The target is an Lrp/AsnC ligand binding domain-containing protein from Actinoallomurus.

Target sequence: MATVSTKSDRTTVIEALVRIRMADQVPPEPFETWLRDRPAVRGVWSLSGDCDYEIRLTTASLDELTAELRALRHQGVEQTNTCLLLREIF

Starting antibody Fv, numbered sequentially along each chain: VH: EVKLVESGGGLVQPGGSLRLSCATSGFTFDKAIMAWVRQPPGKALEWLAFIGTGSNGDTTDYSASVKGRFTISRDNSQSILYLQMNTLRAEDSATYYCARAISLFFALEYWGQGTLVTVSA VL: QVLMTQTPLSLPVSLGDQASISCRSSQSAYDEIVGNALEWYLQKPGQSPKLLIYKASERASGVPDRFSGSGSGTDFTLKISRVEAEDLGVYYCFQNTVQYSTFGGGTKLEIK

The predicted pose of the binder on its target:
């Protein structure tokens, strides 16, 4: 399902983009610090509009991806929306 | 045969601490997603925590009712799951179950027999 | 967060009857990675819970085909086509998405 590259030669990689809306009145700094400490988090962007962040997650499996998504839910996150990256076109 | 055995329950005073253990066998523990669930006497089940695996360490997830007070952890070399419970309250009195989840779906496929925790002055 | 409402609270049956148990969630149980993440568990008297159904309709290993799950979104049903004595106990639904993990209050299946 996800974009898969076995390197190792080749390592299989699952990548996802996650849109995040924070609960009202949650300060951003603890959450941003927590994200910085998570090795699976490979990018963080603050957004305009109806979501507060987009993050890029890179994991070795869907199991790891779902575990990372579950870890978000108690960090002041109200809602997430996740898309798997299937292939890079450019 | 998958086997899960909880231990470490007992009587504890409010504000106290207790560590539960779940000894496991019959499966590859270091790749398993594990959970703790509790059930107060005569009441419904309540999920407490998951611990998964990851390339850079285990991921953990907690219910709001225990976050900050309870810590799920694992010792992969001994195949033991732990629940460290601090700042215990009377409402934490329950039977505590460990469980192994199905990968990806986190459904709780195998359960231990439970260990009783009573928080009473 | 999420309210999981099971009906009925108690379901008296005769052995051999069909039984139907409802679970309603205040938030959708649809998960964009795994689909409808709704599970059913049976807890027999004095025993640990046992997984019956996950993904709303998938039977766990060893679960007889007289158990079937259905539904999507916020409304789910567990049906037992012919109740046997070993089926008696308390049934719990469990919404288990990446956003919410919440058990219902239980439905007791018991003999009339």

All structures and binding effects here are computed predictions rather than laboratory measurements.

## Variant 1: CDR-H3

The heavy-chain edits S103->T, F105->Q and F106->E are predicted to compromise affinity severely. In the starting design, S103 hydrogen-bonds to target D63, F105 only grazes target R70, and F106 lies against helical target residues T66, A67 and R70. The variant has no reliable pose. Replacing that ring with a charge is a plausible cause, though no edit is isolated.

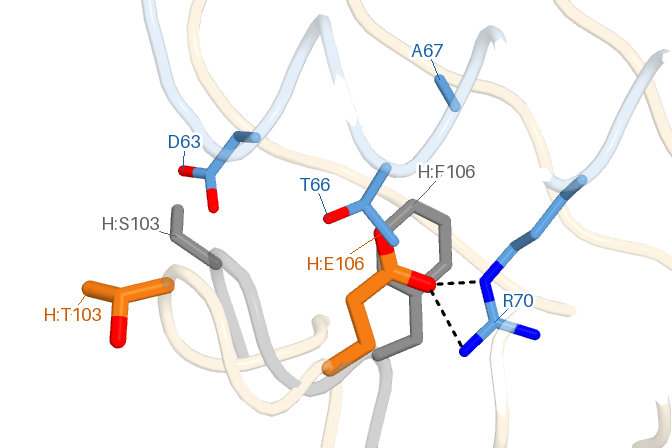
Heavy-chain F106->E and S103->T near target D63, T66, A67 and R70, with old side chains gray, new ones orange and target residues blue. Dashes in these pictures mark polar contacts in a single prediction; the text follows the consensus of the predictions, so the two can differ.

## Variant 2: CDR-H2

Introducing heavy-chain T59->M decreases predicted affinity. Threonine packs against target A67 and E68, while the longer methionine trades E68 for A71. Hydrogen bonds from the heavy-chain S55 backbone to target E64 and from light-chain E32 to target N81 disappear, as does heavy-chain N56 packing on target P39. The extra length may shift the binder's seating.

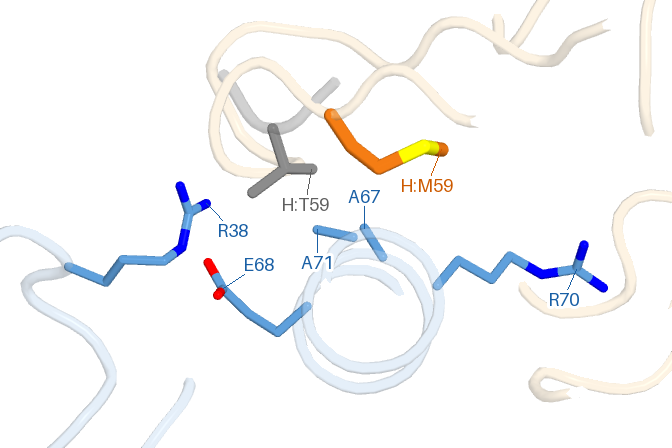
Heavy-chain T59->M beside target A67, E68 and A71.

## Variant 3: CDR-H3

The heavy-chain F106->L variant shows sharply reduced binding in the model. Phenylalanine covers target T66, A67 and R70, but with leucine the complex cannot be placed with confidence. Hydrophobicity alone seems insufficient: a flat ring probably suits the surface formed by a small alanine and the long arginine side chain.

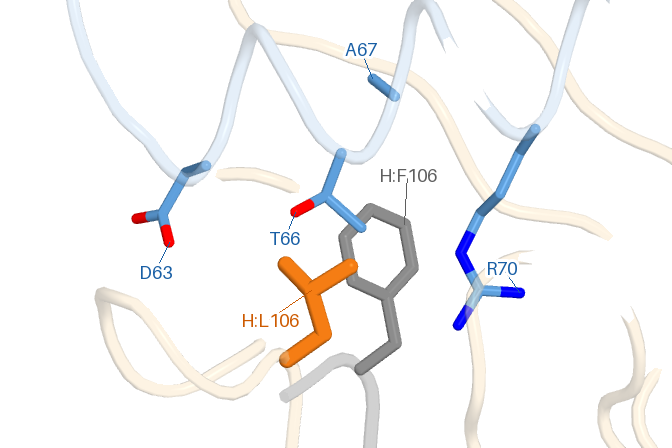
Heavy-chain F106->L with target D63, T66, A67 and R70.

## Variant 4: CDR-H2

Heavy-chain F50->W and T59->V: predicted binding is down against the working design. F50 lightly brushes target R70 and R73, and T59 rests on target A67 and E68. No dependable pose emerges. Tryptophan could crowd the arginines, and valine removes a hydroxyl beside an acidic residue, but the effects cannot be separated.

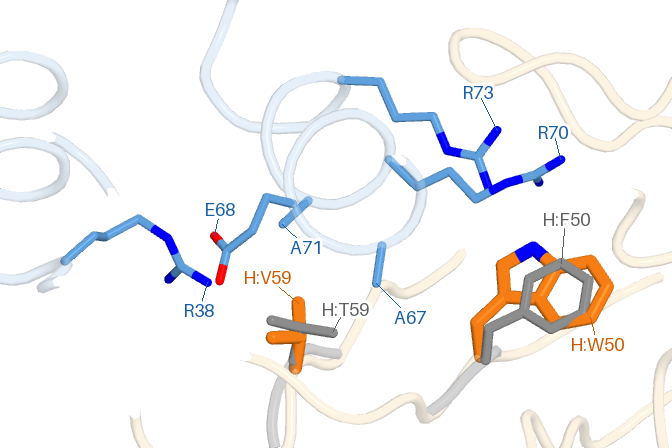
Heavy-chain T59->V and F50->W near target A67, E68, R70 and R73.

## Variant 5: CDR-H3 and CDR-L1

After heavy-chain S103->G and L104->Y plus light-chain E32->N, the binder is predicted to hold the target more tightly than the working design does. Glycine gives up the hydrogen bond to target D63. Tyrosine keeps leucine's packing on target L62 and backbone bond to D63, adding packing on D63 and a backbone bond to target T66.

Of glutamate's contacts with target N81 and T82, asparagine retains only the bond to the T82 backbone. Light-chain I33 moves from target T66 to L84. A closer fit of CDR-H3 to the helix may outweigh the losses, although the credit is shared. All three edits enter the working design.

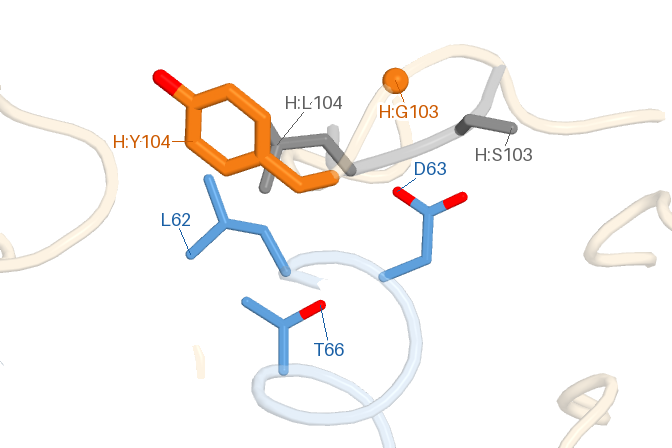
Heavy-chain L104->Y and S103->G beside target L62, D63 and T66.

## Variant 6: CDR-H3

For the heavy-chain F106->W variant, computed affinity holds steady. Tryptophan keeps the packing on target A67 and R70, reaches T66 and hydrogen-bonds to D63. Losses elsewhere, including the light-chain N96 backbone bond to target R70, may offset this. Either aromatic ring appears to fit, and F106 stays.

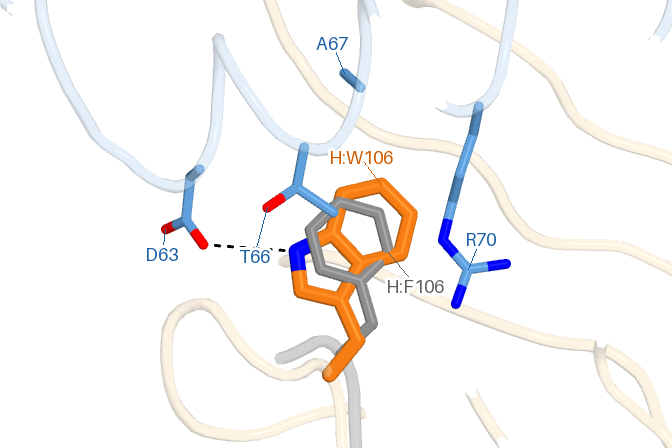
Heavy-chain F106->W with target D63, T66, A67 and R70.

## Variant 7: CDR-L1 and CDR-L3

The light-chain edits I33->G and V98->Q are expected to compromise affinity badly. I33 packs against target strand residues T82 and L84, and V98 against helical T66, L69 and R70. The variant's placement is uncertain. Removing one nonpolar side chain and making the other polar probably strips away important hydrophobic contact.

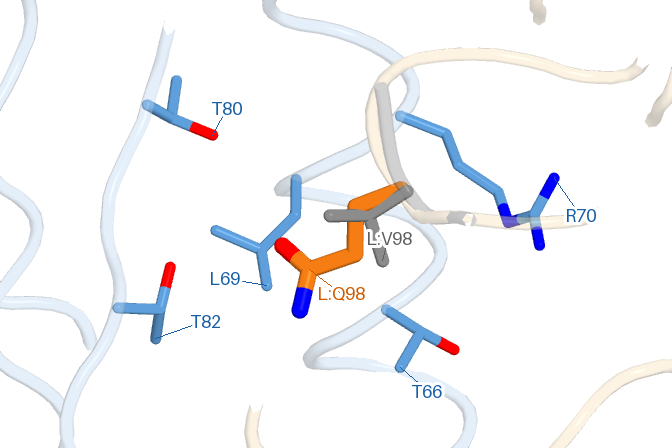
Light-chain V98->Q, laid onto the earlier design's pose, near target T66, L69 and R70.

## Variant 8: CDR-L3

Introducing light-chain N96->Y and V98->D greatly decreases predicted affinity. N96 hydrogen-bonds to target R70 through both backbone and side chain, and V98 sits against target T66, L69 and R70. The model finds no convincing pose. Burying aspartate beside a leucine would be costly, though the bulky tyrosine may also contribute.

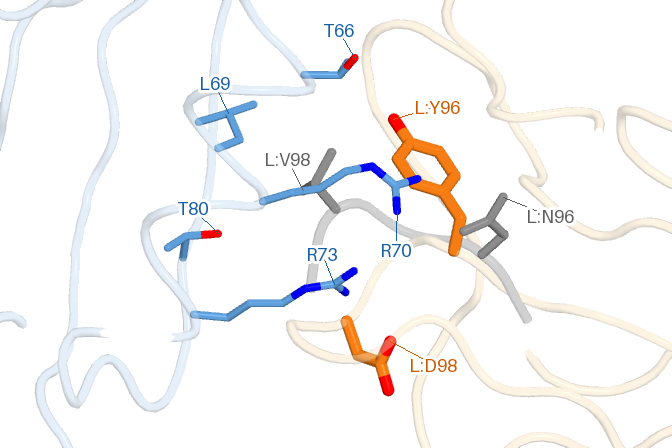
Light-chain V98->D and N96->Y, laid onto the earlier design's pose, near target L69, R70 and R73.

## Variant 9: CDR-H3 and CDR-L3

The variant with heavy-chain Y104->F and light-chain S101->A shows reduced predicted binding. Phenylalanine preserves tyrosine's contacts and adds packing on target T66. Alanine cannot make serine's hydrogen bonds to target R70 and R73, and heavy-chain D61 loses its bond to target H74. The missing serine hydroxyl is the likelier cause, though it is not tested alone.

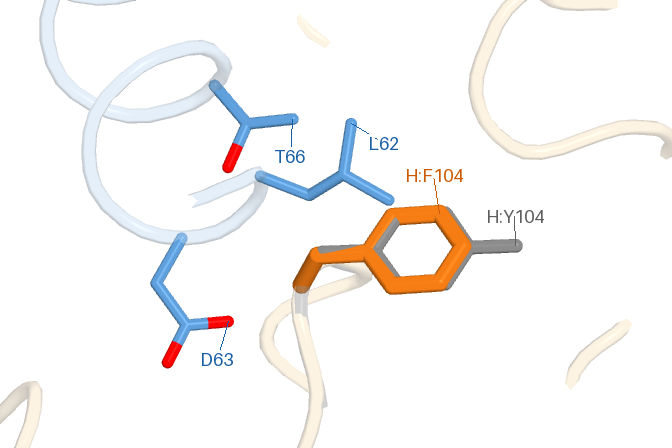
Heavy-chain Y104->F beside target L62, D63 and T66.

## Variant 10: CDR-H3

Heavy-chain Y104->E: modelled binding is flat against the working design. Glutamate still packs on target L62 and keeps the backbone bonds to target D63 and T66, although it stops packing on D63 and brings a like charge near it. This tolerance suggests that the backbone does much of the work here. Y104 remains.

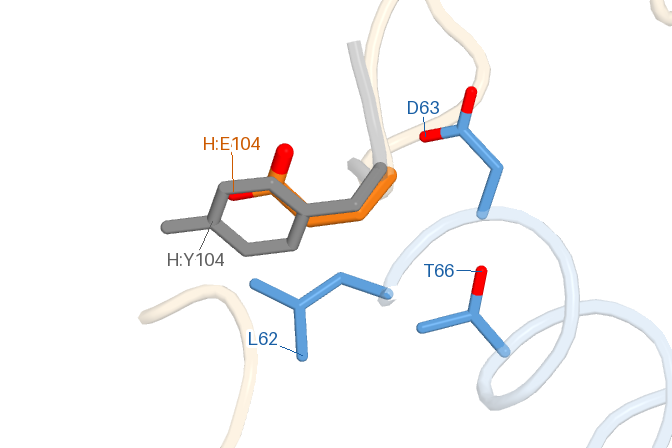
Heavy-chain Y104->E beside target L62, D63 and T66.

## Variant 11: CDR-H2, CDR-L1 and CDR-L3

After heavy-chain S55->K plus light-chain N32->D and S101->H, the binder is expected to hold the target far more loosely than the working design does. Beforehand, S55 has no stable contact, N32 bonds to the target T82 backbone, and S101 bonds to target R70 and R73. No trustworthy pose results. Histidine may be too bulky beside the arginines, but the cause is unresolved.

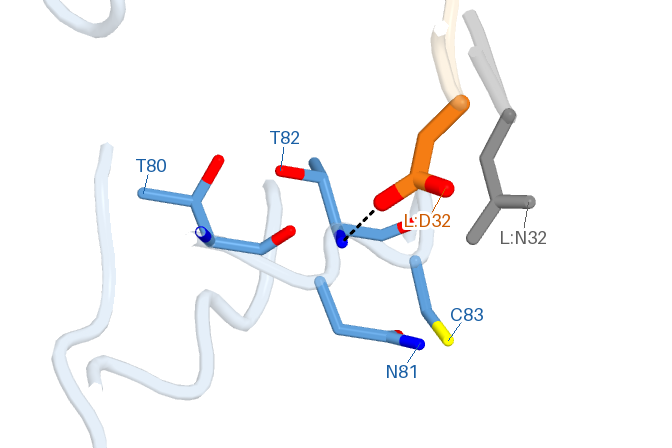
Light-chain N32->D near target T80, N81, T82 and C83.

## Variant 12: CDR-H2 and CDR-L1

For the variant with heavy-chain G54->E and light-chain N32->D, predicted affinity holds steady. Glycine skims target E64, while glutamate finds no lasting partner. Aspartate keeps the bond to the target T82 backbone and adds packing on N81 and T82. Heavy-chain N56 gains contact with target E64, but heavy-chain T59 leaves target A67. Neither edit is kept, although the result suggests N32->D alone does not explain variant 11.

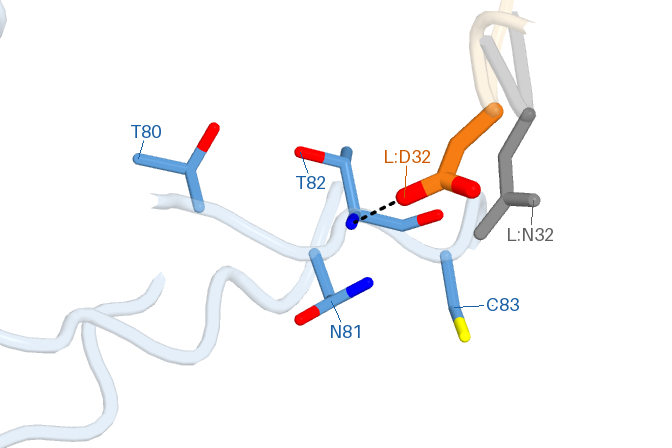
Light-chain N32->D near target T80, N81, T82 and C83.

## Variant 13: CDR-L1

The light-chain I33->F edit boosts predicted affinity. Isoleucine packs on target strand residues T82 and L84. Phenylalanine leaves L84 but keeps T82 and reaches L62, L65, T66 and L69 on the target helix. The larger ring apparently fills a leucine-rich patch between helix and strand.

Heavy-chain T53 and T59 also gain hydrogen bonds to target E64 and E68 respectively, while light-chain S101 loses its bond to target R73. F33 joins the working design.

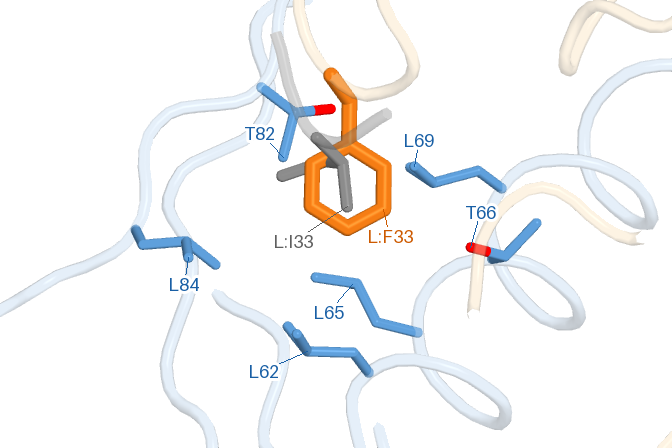
Light-chain I33->F among target L62, L65, T66, L69, T82 and L84.

## Variant 14: CDR-H2 and CDR-L1

Introducing heavy-chain S55->P and light-chain V34->L increases computed affinity. Serine hardly reaches target E64, whereas proline packs on target loop residue A60. Leucine just brushes target T66, where valine had no steady contact. Heavy-chain N56 gains a bond to the target T58 backbone, though some hydrogen bonds elsewhere vanish, including light-chain N96 to target R70. Proline may stiffen CDR-H2 in a useful shape, but its share is unknown. Both edits carry forward.

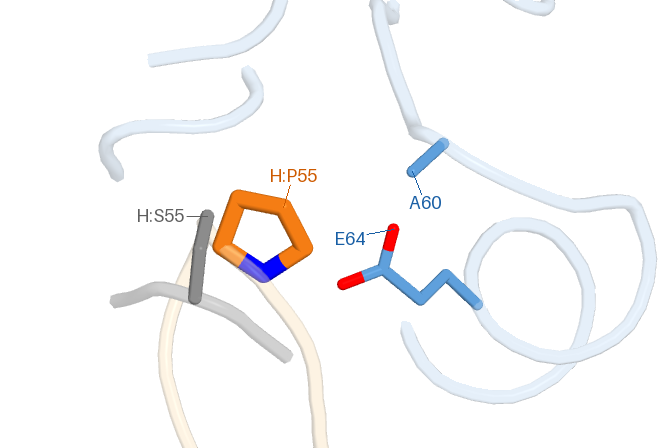
Heavy-chain S55->P beside target A60 and E64.

## Variant 15: CDR-H2, CDR-H3 and CDR-L3

The variant with heavy-chain T59->V and Y104->H plus light-chain T97->I shows greatly reduced binding in the prediction. T59 packs on target A67 and E68 and hydrogen-bonds to E68. Y104 packs on target L62 and makes backbone bonds to D63 and T66, while the T97 backbone bonds to target R70. The new complex has no settled pose. Valine cannot supply the hydroxyl bond to E68, but the other edits may matter too.

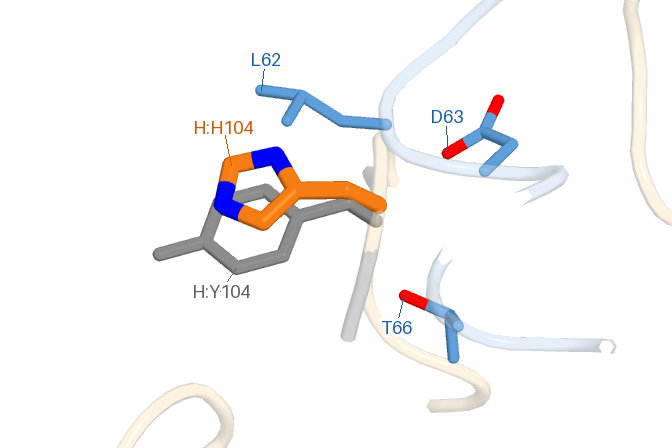
Heavy-chain Y104->H beside target L62, D63 and T66.

## Variant 16: CDR-H2 and CDR-L3

Heavy-chain G54->D and light-chain S101->N: predicted binding is far down against the working design. Asparagine keeps serine's bond to target R70 and adds R73. Aspartate makes no stable contact where glycine grazed target E64, and CDR-H2 loses its packing, from P55 on target A60 and from N56 on target P39 and A40. A reshaped loop could be responsible, yet glutamate at heavy-chain 54 was tolerated before P55 arrived, so the contacts only partly explain the drop.

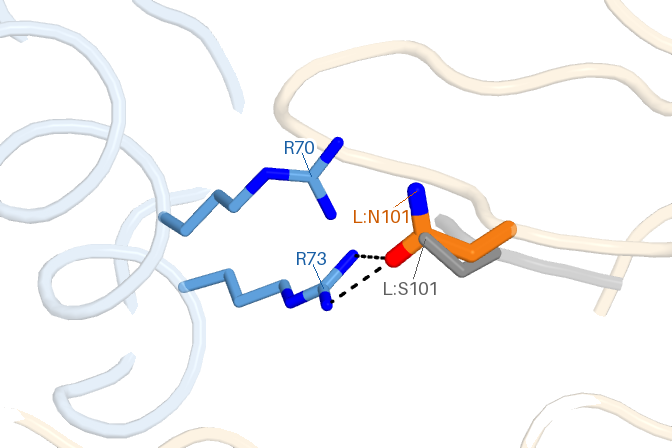
Light-chain S101->N with target R70 and R73.

## Variant 17: CDR-H2 and CDR-L1

After heavy-chain P55->F and light-chain N32->V, the binder is modelled to hold the target more loosely than the working design does. Phenylalanine still packs on target A60, but heavy-chain N56 loses target A40 and the T58 backbone bond. Valine gives up asparagine's packing on target N81 and its bond to the T82 backbone. Either lost loop rigidity or the missing polar group could be responsible.

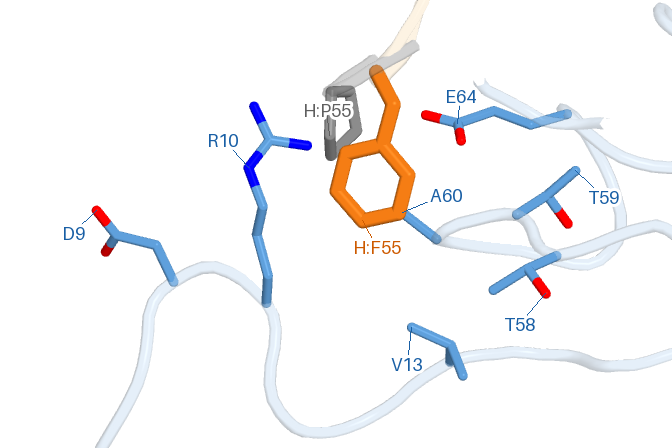
Heavy-chain P55->F near target T58, T59, A60 and E64.

## What the predictions favor

The best design overall is variant 14, predicted to bind far better than the start, with a confidently modelled interface. It carries heavy-chain S55->P, S103->G and L104->Y, and light-chain E32->N, I33->F and V34->L.

Final sequence: VH: EVKLVESGGGLVQPGGSLRLSCATSGFTFDKAIMAWVRQPPGKALEWLAFIGTGPNGDTTDYSASVKGRFTISRDNSQSILYLQMNTLRAEDSATYYCARAIGYFFALEYWGQGTLVTVSA VL: QVLMTQTPLSLPVSLGDQASISCRSSQSAYDNFLGNALEWYLQKPGQSPKLLIYKASERASGVPDRFSGSGSGTDFTLKISRVEAEDLGVYYCFQNTVQYSTFGGGTKLEIK

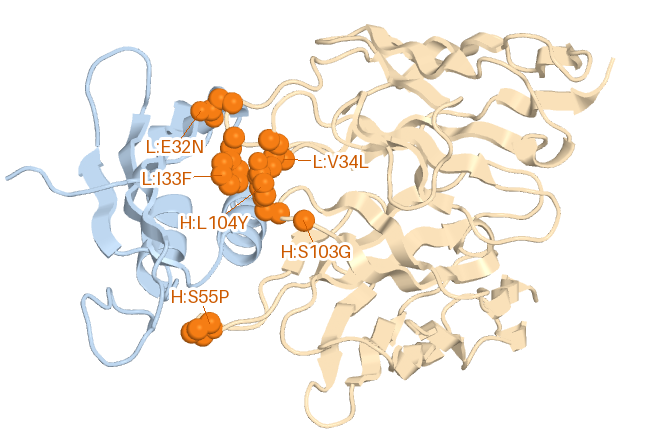
The final complex, with the target pale blue, the binder pale orange and side chains that differ from the start as orange spheres.

The predictions favor aromatic rings against the target helix running from L62 to H74. Light-chain F33, the only improvement traced to a single edit, covers target L62, L65, L69 and T82. Heavy-chain 106 suits phenylalanine or tryptophan over target A67 and R70. Light-chain V98 adds compact nonpolar packing on target L69 and R70.

Polar contacts surround this core. Heavy-chain framework residue D61 forms salt bridges with target R70 and R73, light-chain S101 bonds to R70, and heavy-chain T59 bonds to target E68. Light-chain 32 appears to suit asparagine or aspartate against the target T82 backbone. Heavy-chain 104 seems to work largely through its backbone, while heavy-chain P55 and N56 engage target A60, P39, A40 and T58.

The predictions argue against leucine at heavy-chain 106 and methionine at heavy-chain 59. With less certainty, because the edits come in combination, they also disfavor valine at heavy-chain 59, glycine at light-chain 33, polar or charged residues at light-chain 98, and replacing light-chain S101.